Scientist: The target is an archaeal (2Fe-2S)-binding protein, with the sequence: MSDPDTYTLEFVEEGRTIDCAADEYVLDAALEADVEIPYSCLMGICTICSARVEGDIDQSEGAALTEPEIQRGYALTCIGYPRSDLRILTSEGP

The starting minibinder is: GPSSGLSKLEHIKKMREIYEKVKREGLMNDIEKAYLLIARDLTKFVKENDPDIYGKVEEIIDRVYKEMKKEGNKDVDDLMLRVNEEVAKLLN

Here is the predicted structure of the unmutated complex.
């Protein structure tokens, strides 16, 4: 048994930096640390939880963002797992 | 209160669990059974863990389902989306 990798999430506008395990959703880690991220469906089928994210994030469970939006750096935090350290701009949605 | 990150996280995890259960039980094409499962499981959780909002959560689930019936909308994803949206507002 080994602990999952842990990455650093920098919430740029909030001035907060928190830890998030590779097997935790970004939204969940944010809420645990009292960092506010908008959310609604929790299912990856709406974009309310979206943010602009720099770094590697696995959002393969989601369906609400188009491929161009993903390429521009948008991610669904409610169903996204970090795969690297991330910089997160929560005010920026598609 | 319910605005703490840990309190919100407990509700969020339960709502995701319920959605996964609806899918696992094959109810994505049976909105009445999906509604009944969502209503039973979510209100039970809220009654046990955050009773102050139990009545509001029950009203949300019932109202959303009635509105969707009036619309002829049988999309279980939309049922869950609307319920989650309204509960999220209540938790903020």
């Amino acid at each position: 048994m080994s602990d999952p990798d842990t990455y650093t999430l920098e919430f740029v506008e909030e001035g907060r930096t928190i830890d998030c395990a590779a097997d935790e959703y970004v939204l969940d880690a944010a809420l645990e640390a009292d960092v506010e991220i908008p959310y609604s469906c929790l299912m990856g089928i709406c974009t309310i939880c979206s943010a602009r994210v720099e770094g590697d994030i696995d959002q393969s469970e989601g369906a609400a963002l188009t491929e161009p939006e993903i390429q521009r750096g948008y991610a669904l935090t409610c169903i996204g797992y970090p795969r690297s350290d991330l910089r997160i701009l929560t005010s920026e949605g598609p | 209160g319910p605005s703490s990150g840990l309190s919100k996280l407990e509700h969020i995890k339960k709502m995701r669990e319920i959605y996964e259960k609806v899918k696992r039980e094959g109810l994505m094409n049976d909105i009445e059974k999906a509604y009944l499962l969502i209503a039973r499981d979510l209100t039970k959780f809220v009654k046990e863990n955050d009773p102050d909002i139990y009545g509001k959560v029950e009203e949300i689930i019932d109202r959303v389902y009635k509105e969707m019936k009036k619309e002829g909308n049988k999309d279980v994803d939309d049922l869950m989306l609307r319920v989650n949206e309204e509960v999220a507002k209540l938790l903020n």

All structures and outcomes here are computed predictions, untested by experiment.

What happens when the binder's isoleucine 12 goes to glycine, lysine 13 to leucine, aspartate 77 to asparagine and asparagine 84 to threonine?

Colleague: Predicted binding improves, making this the baseline. The binder shifts: Gly12 gives up isoleucine's packing on the target's Leu31, Tyr39 and Leu42, while Leu13 settles against Leu42 and the binder's Arg16 gains a hydrogen bond to that residue's backbone. Asn77 trades the target's Met43 for Ile45, and Thr84 loses a hydrogen bond to its Cys41 backbone. No single mutation can take the credit.

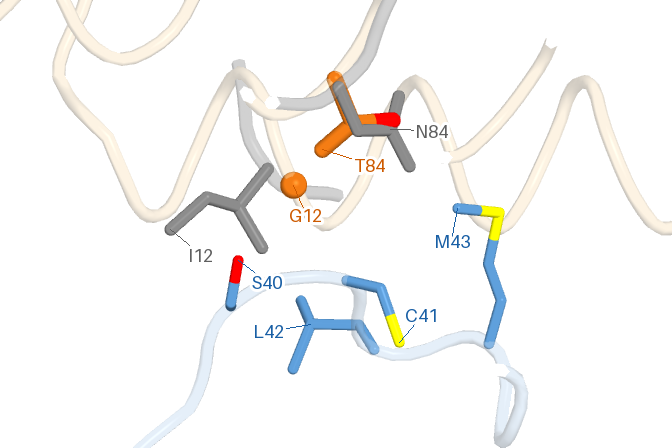
Isoleucine 12 to glycine and asparagine 84 to threonine near Ser40, Cys41, Leu42 and Met43, with the old binder overlaid on the new pose, old side chains gray, new ones orange and target residues blue. Each close-up shows one of several predicted models, with close polar atoms joined by dashes; the text goes by what most predictions agree on, which may be fewer bonds.

Scientist: And leucine 9 to glycine with glutamate 20 to arginine?

Colleague: That ranks worse. Arg20 replaces a like-charge encounter with the target's Glu61 by a salt bridge, and hydrogen-bonds to its Tyr25. But Gly9 loses leucine's packing on the target's Tyr39, which may outweigh those gains.

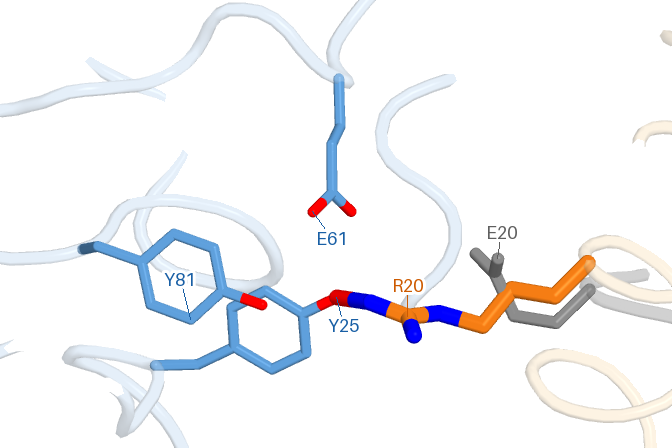
Glutamate 20 to arginine, with the target's Tyr25, Glu61 and Tyr81.

Scientist: How about leucine 9 to tyrosine, arginine 16 to isoleucine, glutamate 20 to asparagine and glutamate 85 to asparagine?

Colleague: This is expected to be a far weaker binder, with no reliable placement on the target. Losing Arg16 is a plausible cause: it forms a salt bridge with the target's Asp28 and hydrogen bonds to the Leu42 and Cys78 backbones, none of which isoleucine's side chain can supply.

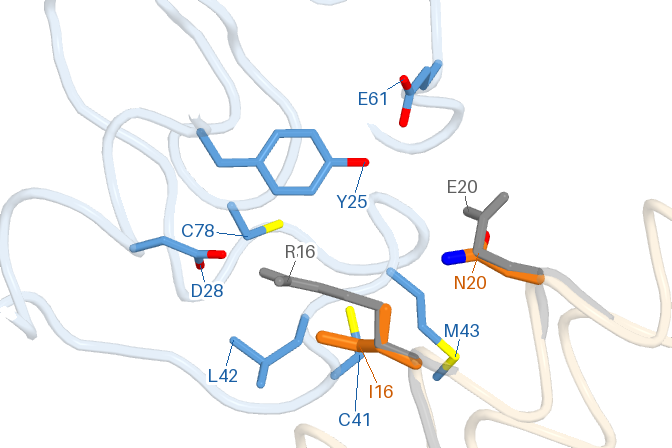
Arginine 16 to isoleucine and glutamate 20 to asparagine, overlaid on the baseline pose near the target's Tyr25, Asp28, Leu42, Glu61 and Cys78.

Scientist: What about just leucine 81 to phenylalanine, in helix 4?

Colleague: Predicted binding is reduced. Leucine lightly brushes the target's Cys41, Ile45 and Cys46, whereas phenylalanine packs on Cys46, and the binder's Glu85 gains a hydrogen bond to the target's Ser40. These contacts don't explain the decline.

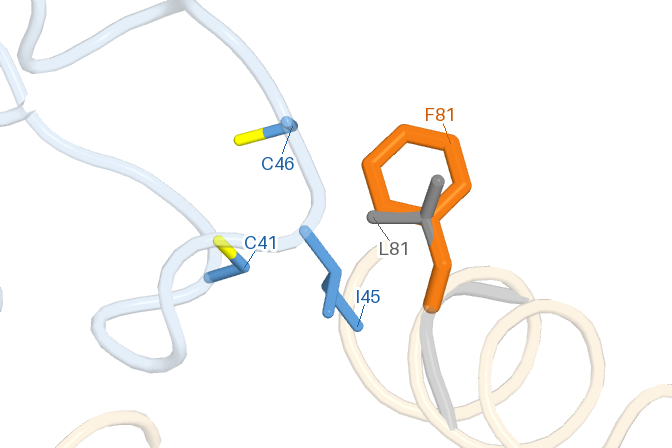
Leucine 81 to phenylalanine beside the target's Cys41, Ile45 and Cys46.

Scientist: Suppose leucine 81 to phenylalanine comes with leucine 9 to phenylalanine, glycine 12 to serine and glutamate 85 to arginine?

Colleague: The variant ranks far worse. Phe9 spreads across the target's Leu31, Tyr39 and Leu42, Ser12 hydrogen-bonds to its Ser40 backbone, and Arg85 finds no lasting partner. Phe81 is already unfavorable alone, and the added contacts don't rescue it.

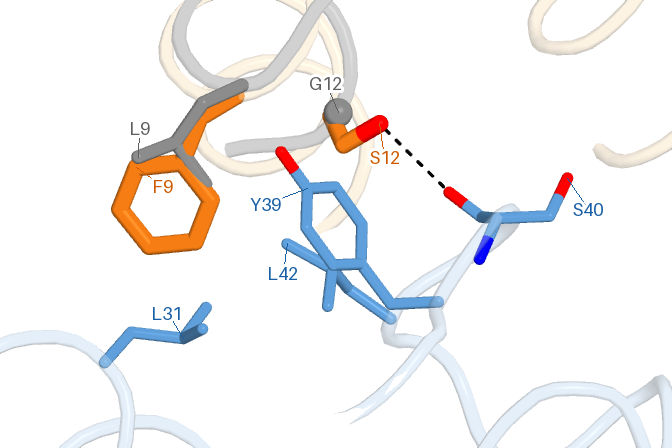
Leucine 9 to phenylalanine and glycine 12 to serine, with the target's Leu31, Tyr39, Ser40 and Leu42.

Scientist: What do methionine 80 to phenylalanine and threonine 84 to tryptophan do?

Colleague: They give a stronger predicted binder, and both carry forward. Phe80 keeps methionine's packing on the target's Met43. Where threonine only grazed the target's loop, Trp84 lies against Ser40 and Cys41 and hydrogen-bonds to Ser40, including its backbone. The binder's Leu9 also reaches the target's Leu31. Either aromatic could be responsible.

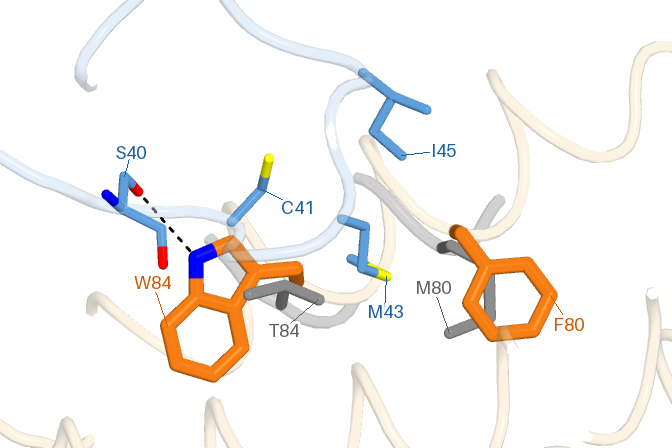
Methionine 80 to phenylalanine and threonine 84 to tryptophan, with the target's Ser40, Cys41, Met43 and Ile45.

Scientist: And leucine 13 to glutamate with tyrosine 19 to phenylalanine?

Colleague: Predicted binding drops sharply. Phe19 still packs on the target's Met43 and adds Ile45, but Glu13 hardly reaches its Leu42. Replacing a hydrophobic contact with a charge is the likelier problem, though the two aren't separated.

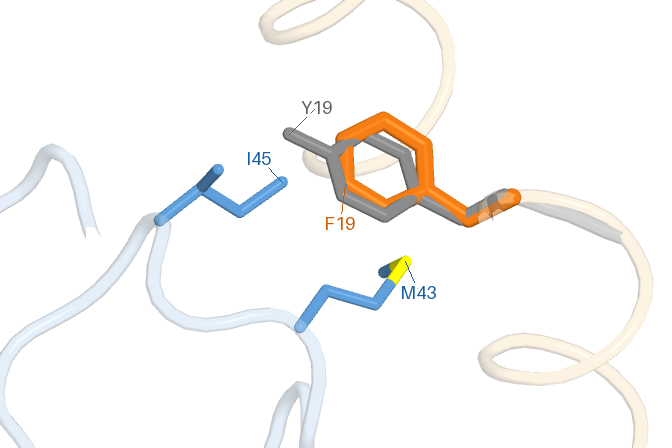
Tyrosine 19 to phenylalanine beside the target's Met43 and Ile45.

Scientist: How does glutamate 20 to lysine fare?

Colleague: It ranks better and joins the baseline. Lysine removes the negative charge near the target's Glu61 and hydrogen-bonds to its Tyr25; both probably help. This also suggests that Gly9 was the liability in the earlier variant with Arg20.

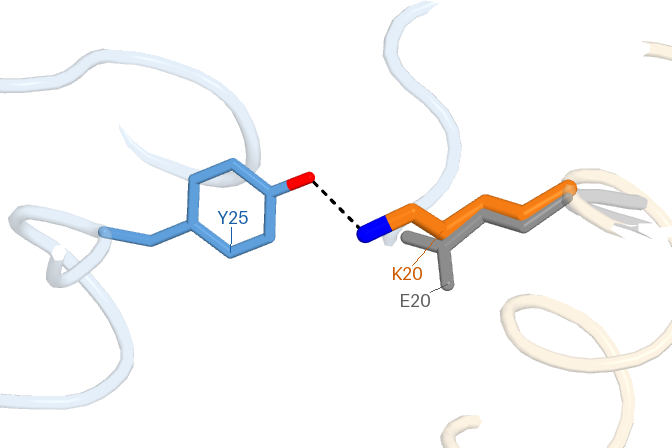
Glutamate 20 to lysine beside the target's Tyr25.

Scientist: What about glycine 12 to glutamate?

Colleague: Expect a much weaker binder. Glutamate packs on the target's Tyr39 and Leu42, which glycine at most brushed, but the binder's Leu81 loses the target's Ile45, and Trp84 loses packing and a hydrogen bond at Ser40. A bulky, charged group on this nonpolar patch may unseat helix 4.

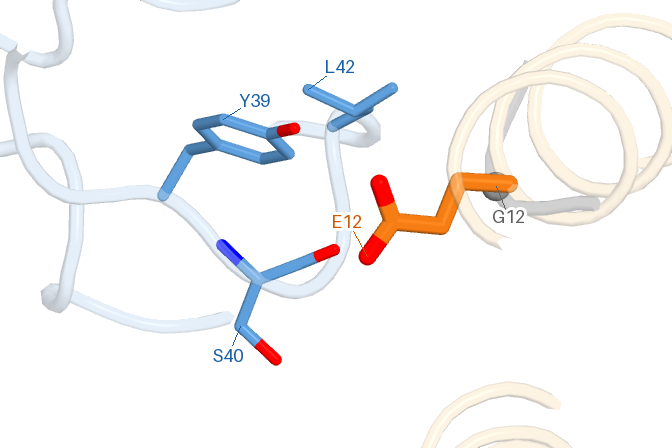
Glycine 12 to glutamate, with the target's Tyr39, Ser40 and Leu42.

Scientist: And leucine 13 to methionine?

Colleague: Predicted binding is reduced. Methionine only skims the target's Asp28 and Leu42, and the binder's Arg16 loses its hydrogen bond to the Leu42 backbone. Being hydrophobic apparently isn't enough here.

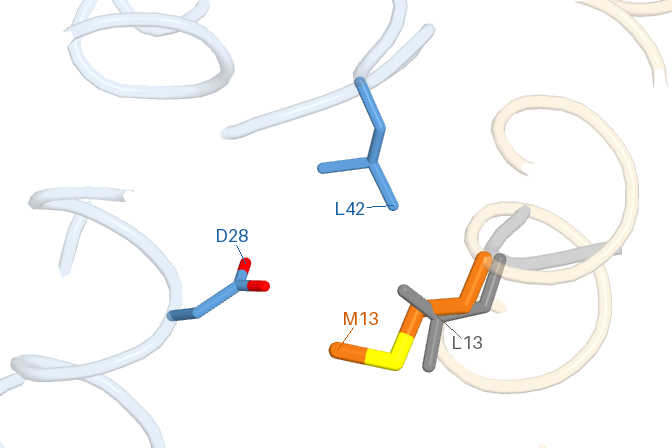
Leucine 13 to methionine between the target's Asp28 and Leu42.

Scientist: Take leucine 9 to aspartate, leucine 13 to lysine, arginine 16 to glutamine and leucine 81 to arginine together.

Colleague: That ranks far worse, and no dependable pose emerges. Charges replace the leucines that covered the target's Leu31, Tyr39, Leu42 and Ile45, and glutamine cannot form a salt bridge with its Asp28. Any of these could contribute.

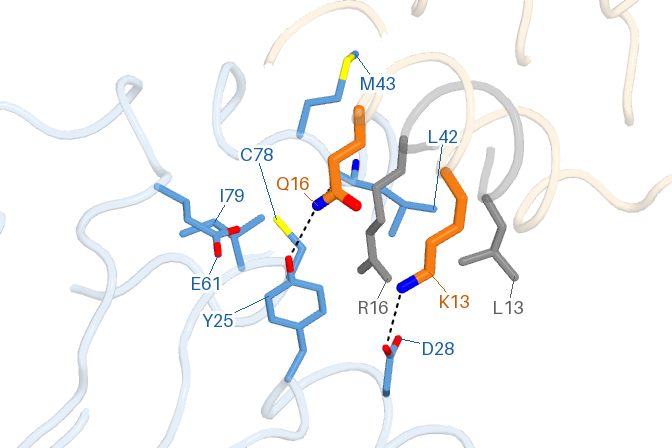
Arginine 16 to glutamine and leucine 13 to lysine, near the target's Tyr25, Asp28, Leu42 and Cys78.

Scientist: What of glycine 12 to tyrosine, arginine 16 to glutamate, lysine 20 to arginine and leucine 81 to glutamate?

Colleague: Predicted binding is greatly reduced, and the binder's position is uncertain. In the baseline pose, Glu16 would face the target's negative Asp28, Tyr12 might crowd its Leu42, and Glu81 would put a charge against its Ile45.

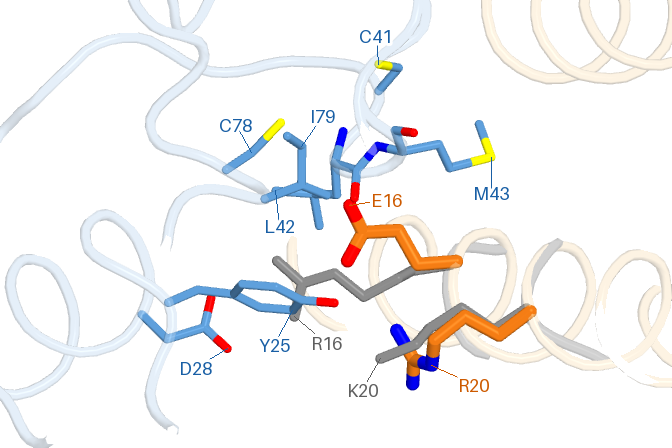
Arginine 16 to glutamate and lysine 20 to arginine, overlaid on the baseline pose near the target's Tyr25, Asp28, Leu42 and Cys78.

Scientist: What does tryptophan 84 to serine do?

Colleague: Predicted binding is essentially unchanged, and the baseline keeps tryptophan. Serine loses the hydrogen bonds and packing at the target's Ser40, merely grazing Cys41 and Met43. Those contacts thus seem dispensable, hinting that Phe80 mattered more in the earlier pair.

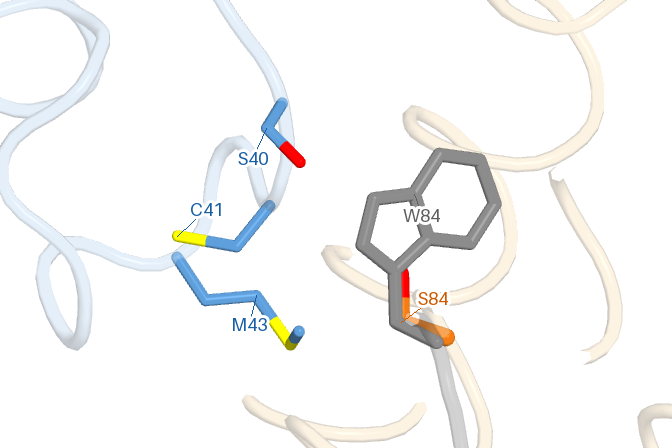
Tryptophan 84 to serine, with the target's Ser40, Cys41 and Met43.

Scientist: And glycine 12 to alanine with lysine 23 to arginine?

Colleague: It ranks about the same, so neither is kept. Alanine's methyl packs on the target's Leu42, and Arg23 rests on its Glu61 and hydrogen-bonds to the backbone there, where lysine made only slight contact. A small residue seems tolerable at 12.

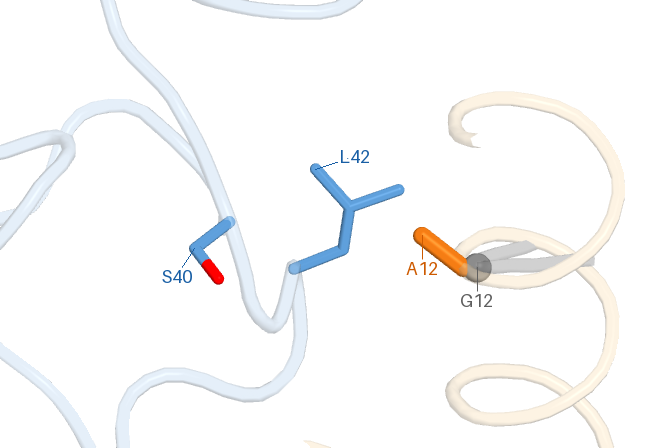
Glycine 12 to alanine beside the target's Ser40 and Leu42.

Scientist: How about asparagine 77 to tyrosine?

Colleague: It is expected to be a weaker binder. Tyrosine keeps the packing on the target's Ile45 and extends to Ala63, so the contacts offer no clear reason.

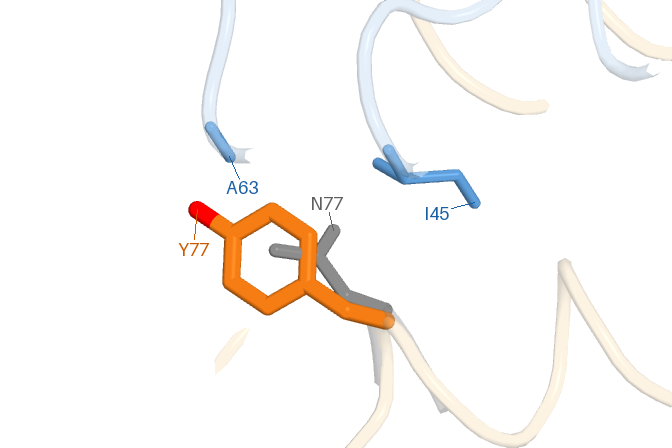
Asparagine 77 to tyrosine, with the target's Ile45 and Ala63.

Scientist: What about leucine 9 to valine, leucine 13 to methionine, methionine 15 to isoleucine and phenylalanine 80 to tyrosine?

Colleague: That ranks much worse. Val9 loses the target's Tyr39, Met13 leaves Leu42 for Asp28, and Ile15 lets go of Met43, though Tyr80 stays on it. The binder's Arg16 again loses its hydrogen bond to Leu42. The eroded packing probably outweighs gains such as a salt bridge from the binder's Lys20 to the target's Glu61.

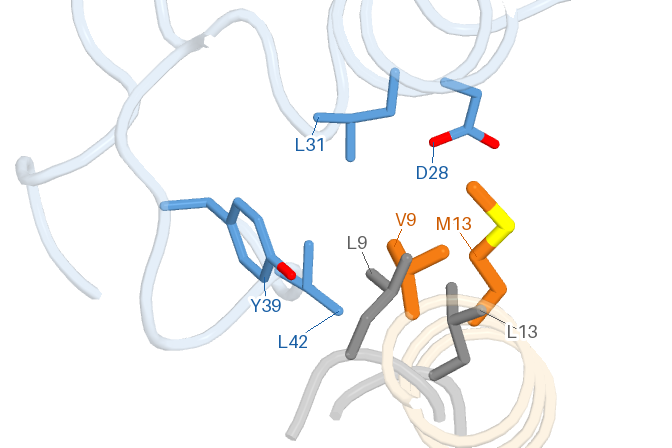
Leucine 9 to valine and leucine 13 to methionine, with the target's Asp28, Leu31, Tyr39 and Leu42.

Scientist: And leucine 13 to valine?

Colleague: Predicted binding falls. The shorter valine scarcely reaches the target's Leu42, and the binder's Arg16 loses its hydrogen bond to that backbone, as with methionine. Leucine's shape may hold both contacts in place.

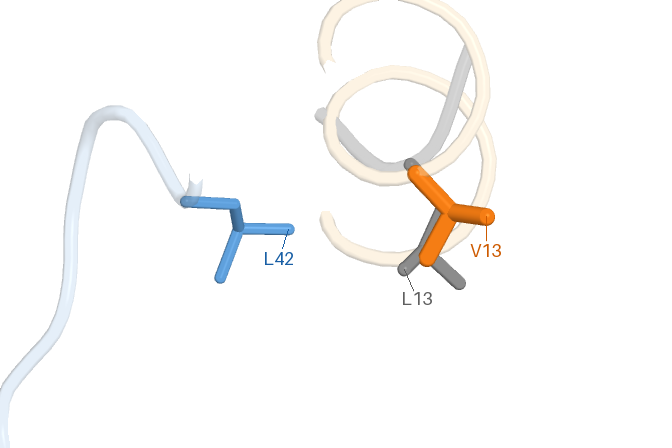
Leucine 13 to valine beside the target's Leu42.

Scientist: Which design comes out best overall?

Colleague: The baseline carrying Gly12, Leu13, Lys20, Asn77, Phe80 and Trp84. It ranks far better than the start, and its interface is predicted with confidence. Its sequence is: GPSSGLSKLEHGLKMREIYKKVKREGLMNDIEKAYLLIARDLTKFVKENDPDIYGKVEEIIDRVYKEMKKEGNKDVNDLFLRVWEEVAKLLN

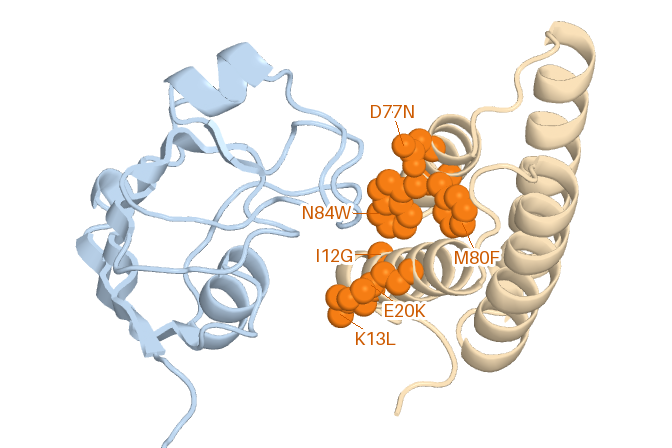
The final complex, with the target pale blue, the binder pale orange and side chains that differ from the start as orange spheres.

Scientist: So what does this target want from a binder?

Colleague: The predictions favor hydrophobic cover for its loop from Tyr39 to Ile45, with positive charges alongside. On the binder's helix 1, that means Leu9 against Leu31 and Tyr39, Leu13 against Leu42, and Met15 and Tyr19 against Met43. Arg16 pairs with the target's Asp28 and the Leu42 and Cys78 backbones, though it is only ever replaced alongside other mutations. Lys20 suits the target's Tyr25 and nearby Glu61, and binder position 12 does best with glycine or alanine.

On helix 4, they favor Phe80 on the target's Met43, with Asn77 and Leu81 on its Ile45, while position 84 accepts tryptophan or serine. They disfavor glutamate at 12 or 20, substitutes for leucine at 13, and larger aromatics at 77 or 81, even where these add contacts.